A nanobody against a bacterial lipoyl-binding domain

The target is a bacterial lipoyl-binding domain-containing protein, and the sequence used here may be just one domain of it. The site combines a stretch of strand with several neighbouring loops.

Target sequence: MATDILLPKIGFSMTEAQIAEWLAEDGAQVEEGQPLYLLEADKSANEVESPASGTLRIIAQPGETYEVGTVLGTIE

Starting nanobody sequence: QLQLVESGGGLVQAGGSMRLSCAASGSVRIVAIGWHRQAPGKQRELVAAIVFGVAEYDDSVKGRFTISRDNTKNTVYLQMNSLKVEDTAVYYCARLDISTLEAIYWGQGTQVTVSS

Predicted structure:
């Protein structure tokens, strides 16, 4: 079944963040815990891990800002 | 069901180091875990969290405390260095909501006492 990649609250005061870069291609096989994307919040860029193993489906666009809890993509 | 078991607390002299462990059991993978502390007469405060591999710290402990995770053991650690008397508290690990960082489930706590 598909797992949603939700934008997590990685900073204590964070409400939104920018996707700086995906670290895997759309359609790639990814492993749970592998670095999956760079999330820029409050002057920091952080490597965020994949929540599951499977095929990556990218929804969120690099350079765009999203609220915490937004679906950034799925792992199928 | 989910259980969080803290260990590693005790008495340490100021300037010393201590490592706390939080072992998670149950069938649910835990992706967001934090350490809170409660000093006598104070509210519990979140001091360190790790969420999908990203660590964050309260300013009062930044540079002295390090949160880390061993995925093979489903265990989270808090390495505490350069301990101060004001770090004396009961330390709790907690499962956190990934969208709010609010504690969903608490461990029973472990006492850390820093003497001068």
């Amino acid at each position: 079944m598909a797992t949603d990649i939700l934008l997590p609250k990685i900073g204590f005061s964070m409400t939104e963040a920018q996707i700086a870069e995906w670290l895997a291609e759309d359609g790639a096989q990814v492993e749970e815990g592998q670095p999956l994307y760079l999330l820029e919040a409050d002057k920091s860029a952080n490597e965020v891990e994949s929540p599951a193993s499977g095929t990556l489906r990218i929804i969120a666009q690099p350079g765009e800002t999203y609220e915490v809890g937004t679906v950034l993509g799925t792992i199928e | 069901q989910l259980q969080l078991v803290e260990s590693g607390g005790g008495l340490v002299q100021a300037g010393g180091s201590m490592r706390l462990s939080c072992a998670a059991s149950g069938s649910v993978r835990i992706v967001a875990i934090g350490w809170h502390r409660q000093a006598p007469g104070k509210q519990r405060e979140l001091v360190a969290a790790i969420v999908f591999g990203v660590a964050e710290y309260d300013d009062s402990v930044k540079g002295r405390f390090t949160i880390s995770r061993d995925n093979t053991k489903n265990t989270v650690y808090l390495q505490m260095n350069s301990l101060k008397v004001e770090d004396t508290a009961v330390y709790y690990c907690a499962r956190l909501d990934i969208s709010t960082l609010e504690a969903i489930y608490w461990g029973q706590g472990t006492q850390v006492t820093v003497s001068s």

Residues are numbered sequentially along each chain, not by an antibody scheme. Every structure and outcome here is a computer prediction, and none is a laboratory measurement.

In the starting design, the binder's CDR2 loop lies along the target strand from Asn46 to Glu49, with binder Phe52 against target Pro8, Val48 and Pro51. Binder Leu46, Val51, Val54, Glu56, Ile98 and Leu101 gather around the target loop from Lys9 to Phe12, while Arg29 in CDR1 forms a salt bridge with target Glu32. All mutations are in the binder, and each variant is made from, and compared with, the best design so far.

What happens on changing valine 31 to proline and glutamate 56 to aspartate? Computed binding goes up, and both mutations are carried forward. The shorter Asp56 stays against target Gly11 and Phe12 and adds a hydrogen bond to the Phe12 backbone, although binder Arg69 loses its salt bridge with target Glu49. Position 31 has no steady contact either way. The new bond may explain the gain, but proline could also stiffen CDR1.

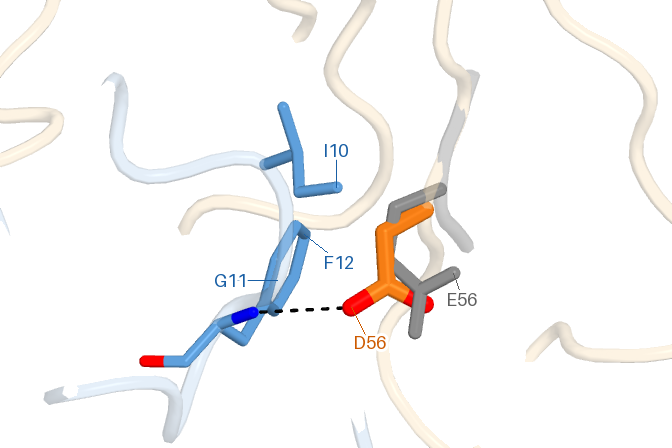
Glutamate 56 to aspartate, with the old side chain gray, the new one orange, and target Ile10, Gly11 and Phe12 blue. Dashes in these pictures mark polar contacts in a single prediction; the text counts only contacts that most of the models share.

How does the design respond to phenylalanine 52 to leucine with aspartate 56 to glutamine? Computed binding stays about level, and neither is kept. Leu52 preserves the hydrophobic contacts and the backbone hydrogen bond to target Glu49. Gln56 reaches target Ile10 and bonds to the backbone of Lys9, Gly11 and Phe12, while binder Ala49 loses its contact with Phe12. Extra hydrogen bonds bring no net gain here.

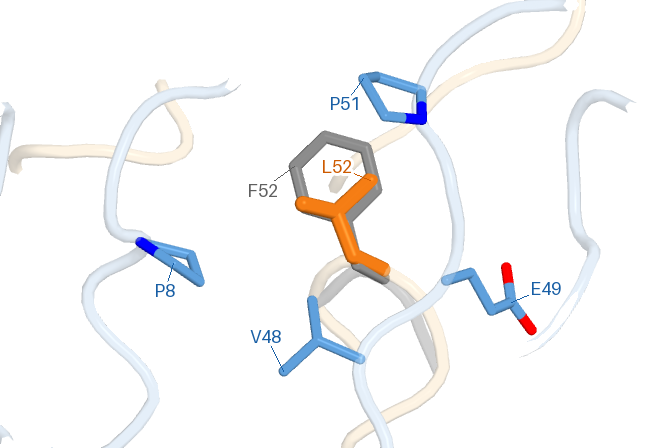
Phenylalanine 52 to leucine, beside target Pro8, Val48, Glu49 and Pro51.

What about aspartate 56 to glutamine, aspartate 97 to asparagine and serine 99 to leucine? The set is predicted to be helpful, and this becomes the best design so far. In CDR3, Ser99 only grazes the target, whereas Leu99 settles against target Leu6, Val68 and Gly69. Gln56 again bonds along the loop backbone, and position 97 has no steady contact. Covering a hydrophobic patch with leucine is a plausible source of the gain, though it is not tested alone.

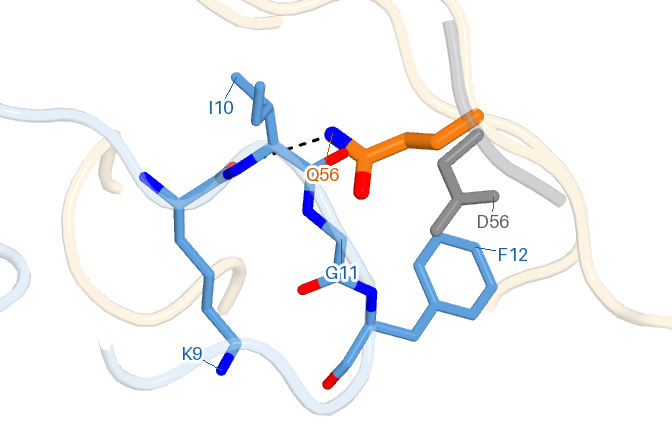
Aspartate 56 to glutamine, with target Lys9, Ile10, Gly11 and Phe12.

What follows from phenylalanine 52 to histidine, glycine 53 to histidine and leucine 101 to valine? Computed binding drops sharply, and the nanobody can no longer be placed reliably. Beforehand, Phe52 covers target Pro8, Val48 and Pro51, Gly53 lies near target Glu49, and Leu101 meets target Lys9 and Phe12. Added polarity, added bulk or shorter reach could each contribute.

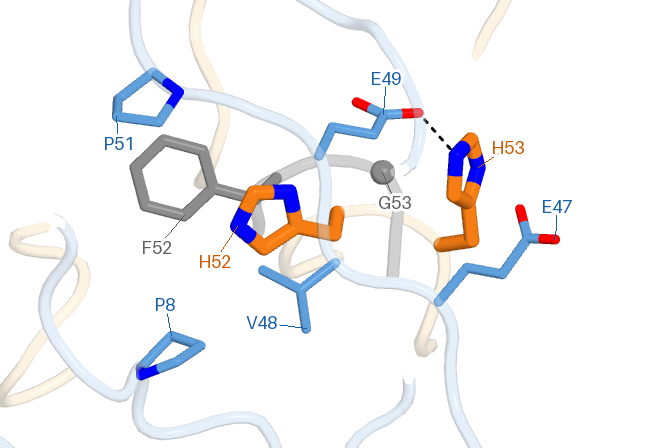
Phenylalanine 52 to histidine and glycine 53 to histidine, near target Pro8, Glu47, Val48, Glu49 and Pro51.

How does phenylalanine 52 to leucine fare alongside leucine 99 to serine? The pair is predicted to be harmful. Leu52 retains the partners of phenylalanine, but Ser99 merely brushes target Leu6, Val68 and Gly69, which Leu99 covers. This supports the inference that the patch favors a larger, nonpolar side chain.

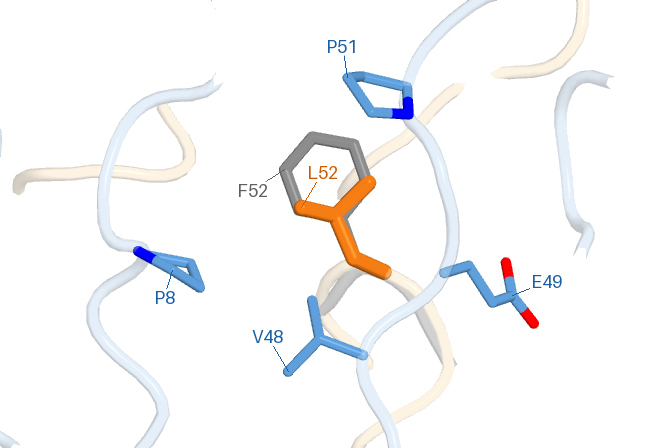
Phenylalanine 52 to leucine, among target Pro8, Val48, Glu49 and Pro51.

And if phenylalanine 52 to leucine comes with asparagine 97 to aspartate? This is predicted to be harmless, though it is not adopted. Leu52 loses target Pro51 but keeps Pro8, Val48 and the backbone bond to Glu49, and neither residue at 97 has a steady partner. Since Leu52 is tolerated here, Ser99 is the likelier cause of the previous decline.

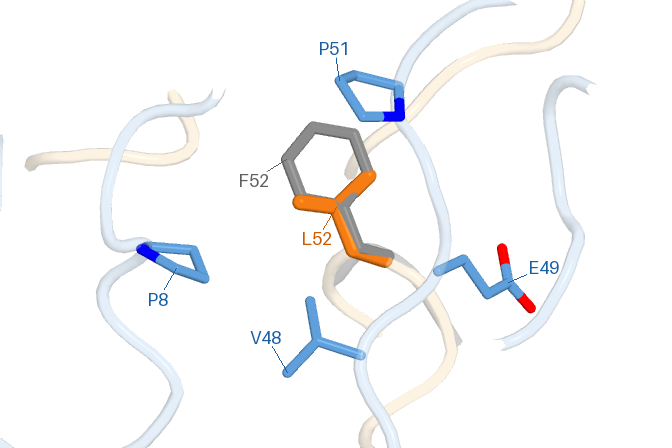
Target Pro8, Val48, Glu49 and Pro51 around the mutation of phenylalanine 52 to leucine.

What do aspartate 58 to phenylalanine and isoleucine 98 to arginine do? Computed binding goes down a long way. Position 58 still touches target Phe12, and position 98 keeps its backbone hydrogen bond with target Lys9, so the contacts do not explain the loss. One possibility is that removing a negative charge and adding a positive one is unfavorable near that lysine.

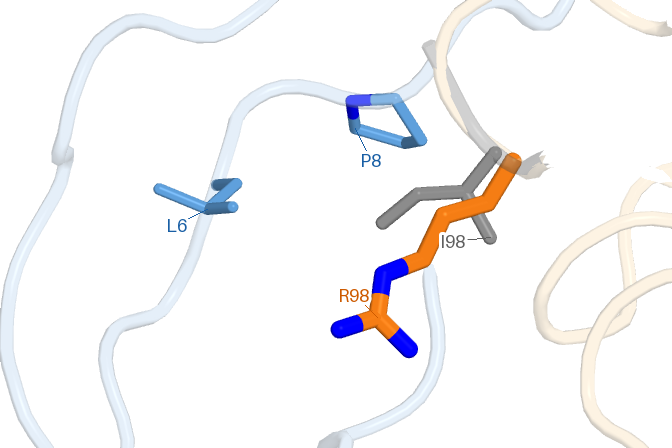
Isoleucine 98 to arginine, beside target Leu6 and Pro8.

What is the effect of phenylalanine 52 to histidine with threonine 100 to tryptophan? The combination is predicted to be very harmful. His52 keeps the same partners, Trp100 only skims target Lys9 as threonine does, and binder Ile98 even gains contact with target Pro8. The contacts offer no clear cause, though polar histidine may suit the hydrophobic surface at Pro8, Val48 and Pro51 poorly.

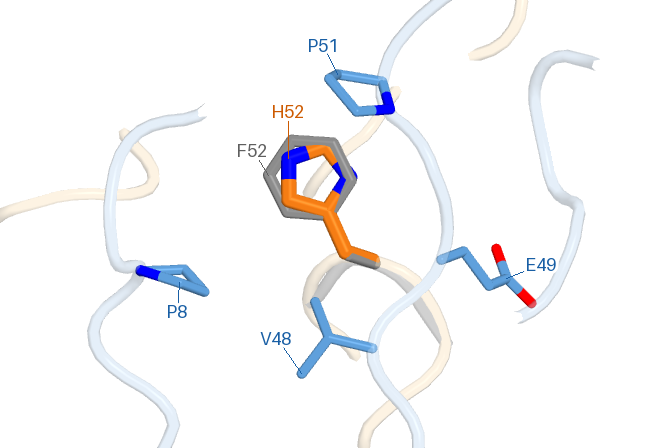
Phenylalanine 52 to histidine, with target Pro8, Val48, Glu49 and Pro51.

How about phenylalanine 52 to isoleucine and glutamine 56 to valine? Computed binding goes down. Ile52 keeps its backbone bond but trades contact with target Pro51 for Glu49. Val56 touches target Ile10 and Phe12, yet its side chain cannot form the hydrogen bonds that glutamine makes to this loop. Either the missing bonds or the altered fit at 52 could be responsible.

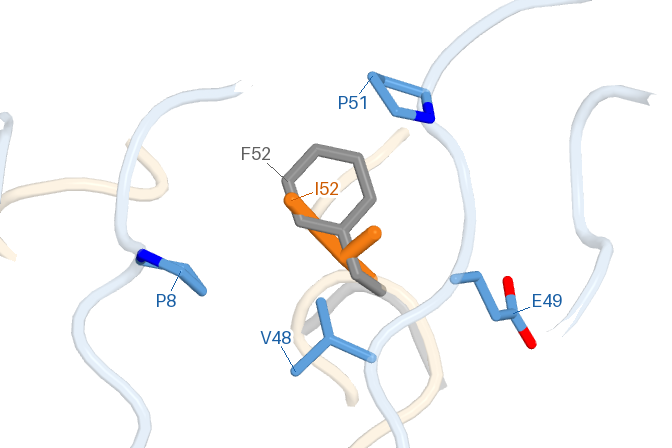
Phenylalanine 52 to isoleucine, near target Pro8, Val48, Glu49 and Pro51.

What comes of phenylalanine 52 to lysine, glutamine 56 to isoleucine and isoleucine 98 to leucine? Together they are predicted to be severely harmful, and no dependable arrangement of the complex emerges. Judging from the earlier contacts, lysine would bring charge to a hydrophobic surface, and Ile56 would give up the side-chain hydrogen bonds to the target loop. Leu98 might also disturb the backbone pairing with target Lys9.

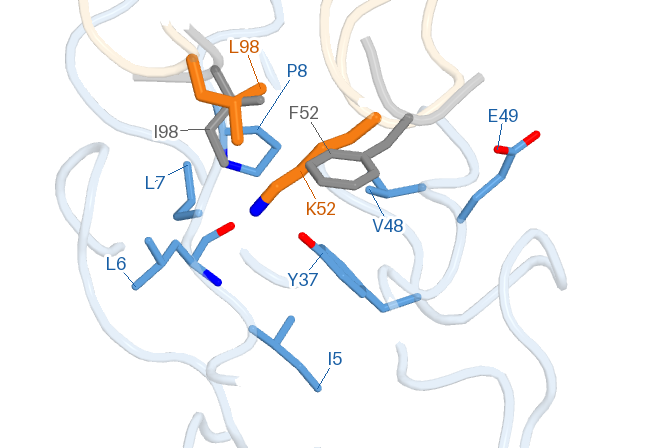
Phenylalanine 52 to lysine and isoleucine 98 to leucine, laid onto the earlier design's pose near target Leu6, Pro8, Tyr37, Val48 and Glu49.

Where do phenylalanine 52 to leucine, alanine 55 to threonine and leucine 99 to alanine lead? Computed binding falls. Leu52 holds the existing contacts, and position 55 has no steady partner before or after. Ala99 scarcely reaches target Val68 and Gly69 and loses Leu6. Alongside the serine result, this suggests that position 99 needs size as well as nonpolar character.

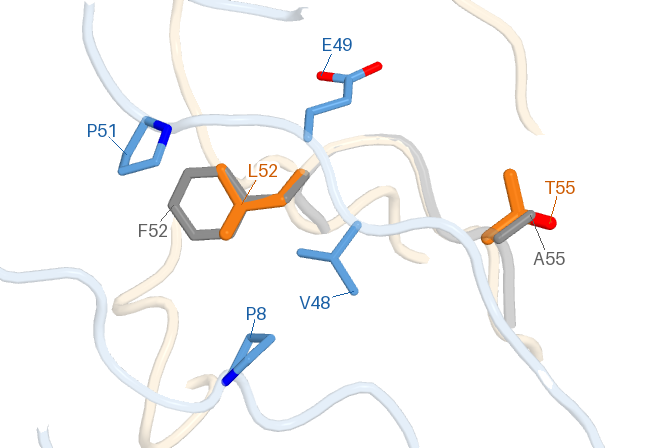
Phenylalanine 52 to leucine and alanine 55 to threonine, with target Pro8, Val48, Glu49 and Pro51.

What happens with valine 28 to glycine and glutamine 56 to aspartate? Computed binding goes up, making this the best design so far. Asp56 touches target Gly11 and Phe12 and bonds only to the Phe12 backbone, a smaller network than glutamine's. Position 28 has no steady contact in either form, so the contacts leave the gain unexplained. Glycine may let CDR1 adopt a more favorable shape.

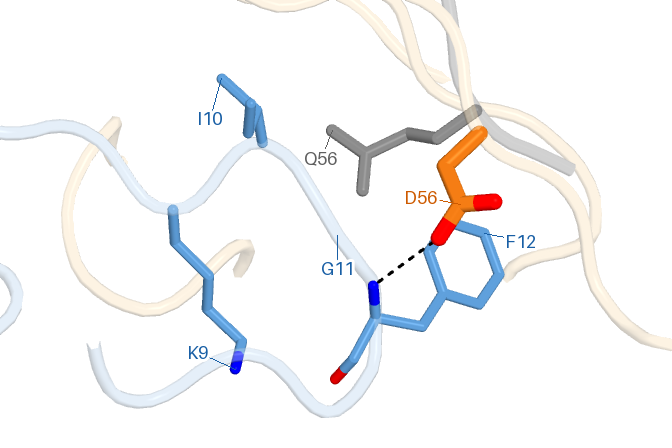
Glutamine 56 to aspartate, beside target Lys9, Ile10, Gly11 and Phe12.

How do glycine 53 to asparagine, leucine 99 to histidine and threonine 100 to alanine fare? They are predicted to be strongly harmful. His99 keeps target Leu6 but loses Val68 and Gly69, while positions 53 and 100 remain marginal contacts. Binder Phe52 also loses target Pro51 and its backbone bond with Glu49, and binder Arg29 no longer rests on target Glu32. The damage appears to be spread across the interface.

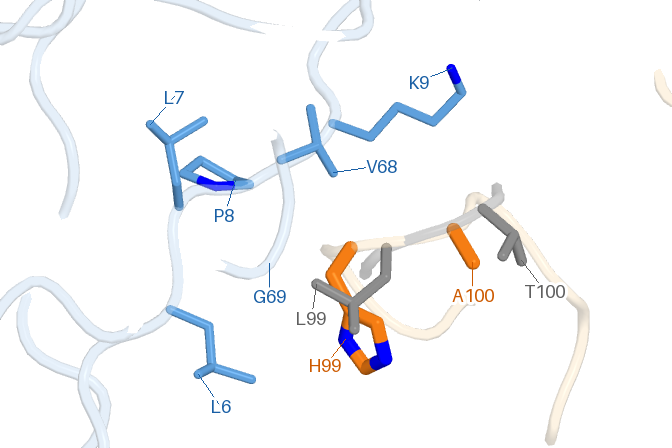
Leucine 99 to histidine and threonine 100 to alanine, near target Leu6, Lys9, Val68 and Gly69.

What about valine 51 to tyrosine, phenylalanine 52 to arginine and tyrosine 57 to valine? Computed binding falls steeply, leaving the nanobody's position uncertain. In the best design so far, Val51 sits against target Ile10 and Tyr57 lightly touches target Phe12. A tyrosine at 51 may crowd that loop, and arginine at 52, like lysine, would put charge on a largely nonpolar patch.

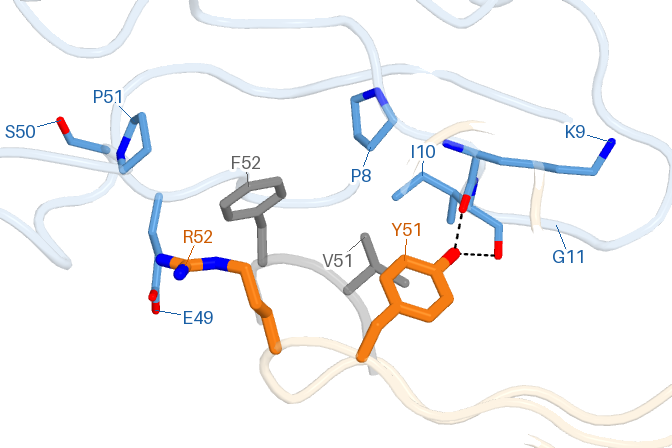
Phenylalanine 52 to arginine and valine 51 to tyrosine, with target Pro8, Ile10, Glu49 and Pro51.

What results from alanine 49 to glutamate, aspartate 56 to glutamate and aspartate 58 to alanine? This variant is predicted to be very harmful. The binder's new Glu49 bonds to the backbone of target Gly11, and binder Val51, Ile98 and Leu101 gain contacts. However, Glu56 shifts to target Ile10, giving up Gly11 and Phe12, and Ala58 also loses Phe12. The new contacts seem not to make up for loosening the hold on that residue.

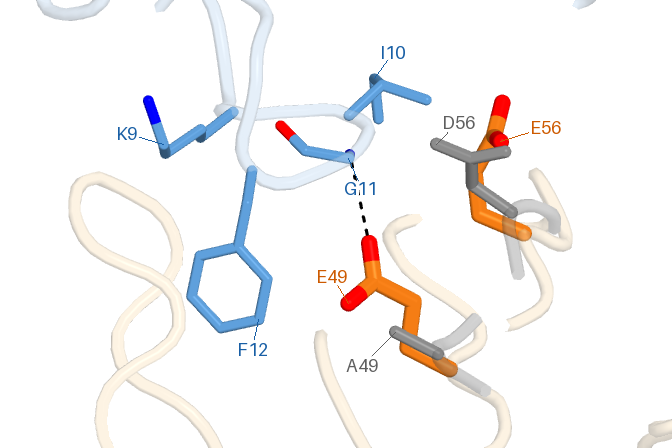
Aspartate 56 to glutamate and alanine 49 to glutamate, beside target Lys9, Ile10, Gly11 and Phe12.

How does the design take isoleucine 30 to leucine with phenylalanine 52 to leucine? Computed binding hardly moves, and the best design so far stands. Position 30 makes no steady contact with either side chain. Leu52 covers target Pro8, Val48 and Pro51 and keeps the backbone bond to Glu49, again suggesting that an aromatic ring is optional here.

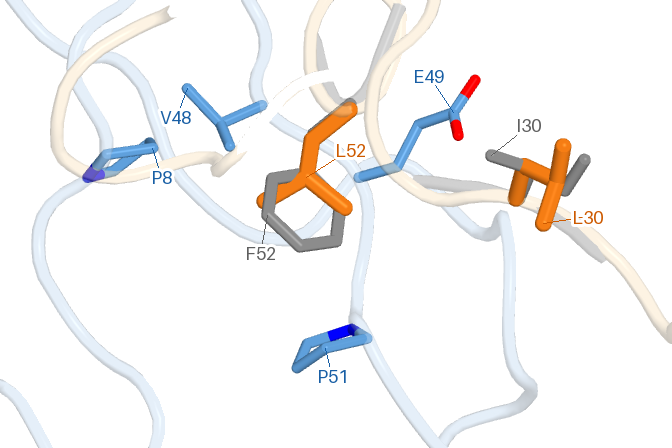
Phenylalanine 52 to leucine and isoleucine 30 to leucine, with target Pro8, Val48, Glu49 and Pro51.

What do alanine 49 to glycine, phenylalanine 52 to tyrosine and glycine 53 to threonine bring? Computed binding goes far down. Tyr52 loses target Pro51 and the backbone bond to Glu49, while Thr53 bonds to the backbone of target Glu47. Binder Gly49 remains peripheral, but Val54 and Asp58 lose target Val48 and Phe12, respectively. The added hydroxyl at 52 or the branched side chain at 53 may push CDR2 out of position.

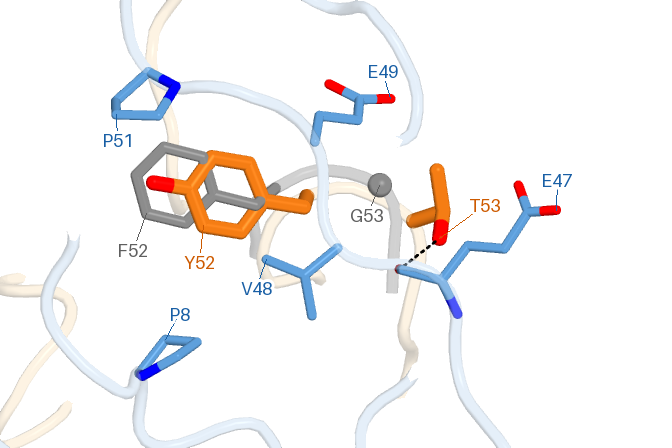
Phenylalanine 52 to tyrosine and glycine 53 to threonine, near target Pro8, Glu47, Val48, Glu49 and Pro51.

What follows from arginine 29 to glutamate, leucine 99 to tyrosine and threonine 100 to glycine? The set is predicted to be severely harmful, with no trustworthy placement on the target. Before the change, Arg29 lies against target Glu32 and forms a salt bridge with target Glu49, so a glutamate could be repelled by both. Tyrosine may also be too bulky for the patch under Leu99, and glycine may loosen CDR3.

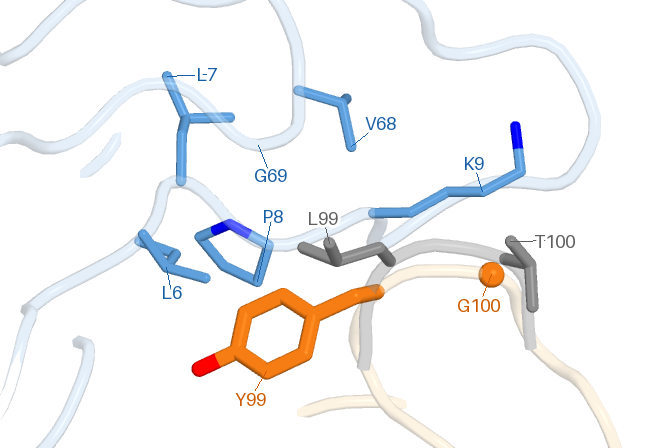
Leucine 99 to tyrosine and threonine 100 to glycine, beside target Leu6, Lys9, Val68 and Gly69.

What is the effect of phenylalanine 52 to leucine, valine 54 to proline and tyrosine 57 to leucine? They are predicted to be harmless, but are not carried forward. Leu52 keeps target Pro8, Val48 and the backbone bond, though it loses Pro51. Pro54 retains target Ile10, Asn46 and Val48 and adds Glu47, while position 57 stays at the fringe of target Phe12. These nonpolar replacements appear to preserve the fit.

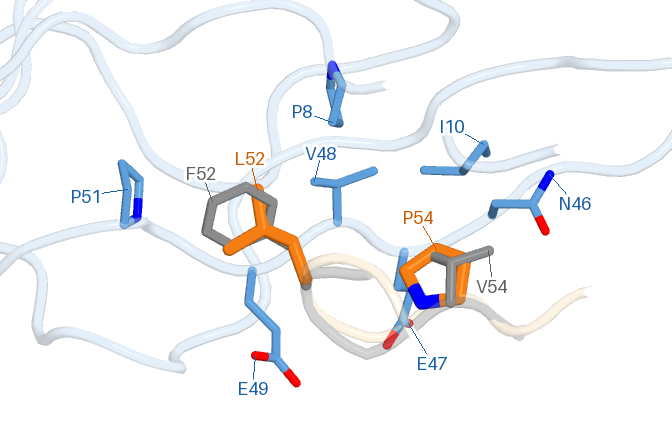
Phenylalanine 52 to leucine and valine 54 to proline, with target Pro8, Ile10, Asn46, Glu47 and Val48.

The best design overall differs from the start by valine 28 to glycine, valine 31 to proline, glutamate 56 to aspartate, aspartate 97 to asparagine and serine 99 to leucine. Its computed binding is far better than the starting design's, and its interface is predicted with confidence.

Its sequence: QLQLVESGGGLVQAGGSMRLSCAASGSGRIPAIGWHRQAPGKQRELVAAIVFGVADYDDSVKGRFTISRDNTKNTVYLQMNSLKVEDTAVYYCARLNILTLEAIYWGQGTQVTVSS

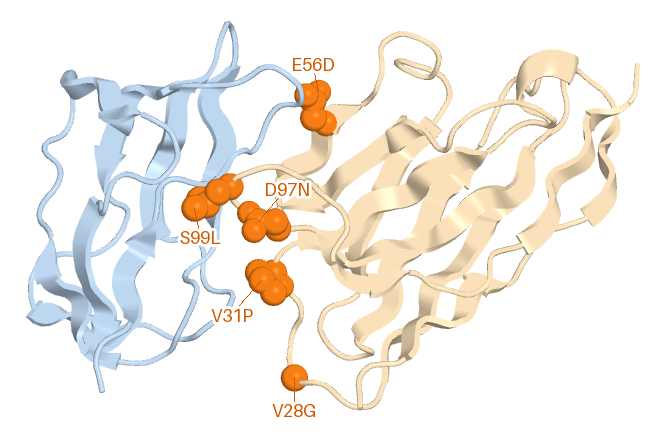
The whole final complex, with the target pale blue, the binder pale orange, and side chains that differ from the start as orange spheres.

The predictions favor a binder that covers two hydrophobic patches and holds the target loop from Lys9 to Phe12. At binder position 52, phenylalanine or leucine suits target Pro8, Val48 and Pro51, with the backbone bonded to target Glu49. At binder position 99, leucine suits target Leu6, Val68 and Gly69. Position 56 does best with aspartate or glutamine, both of which hydrogen bond to the loop backbone. Around these, the favored design keeps Leu46, Asp58 and Leu101 against target Phe12, compact nonpolar residues at 51 and 54 against target Ile10, the Ile98 backbone paired with target Lys9, and Arg29 near target Glu32 and Glu49.

The predictions disfavor variants with charged or polar side chains at binder position 52, small or aromatic ones at 99, purely nonpolar ones at 56, or replacements for Gly53, Asp58 or Ile98. Because every mutation is tested in company, these preferences are inferences from combinations. Across them, computed binding favors keeping both patches covered and the backbone bonds intact over simply adding contacts.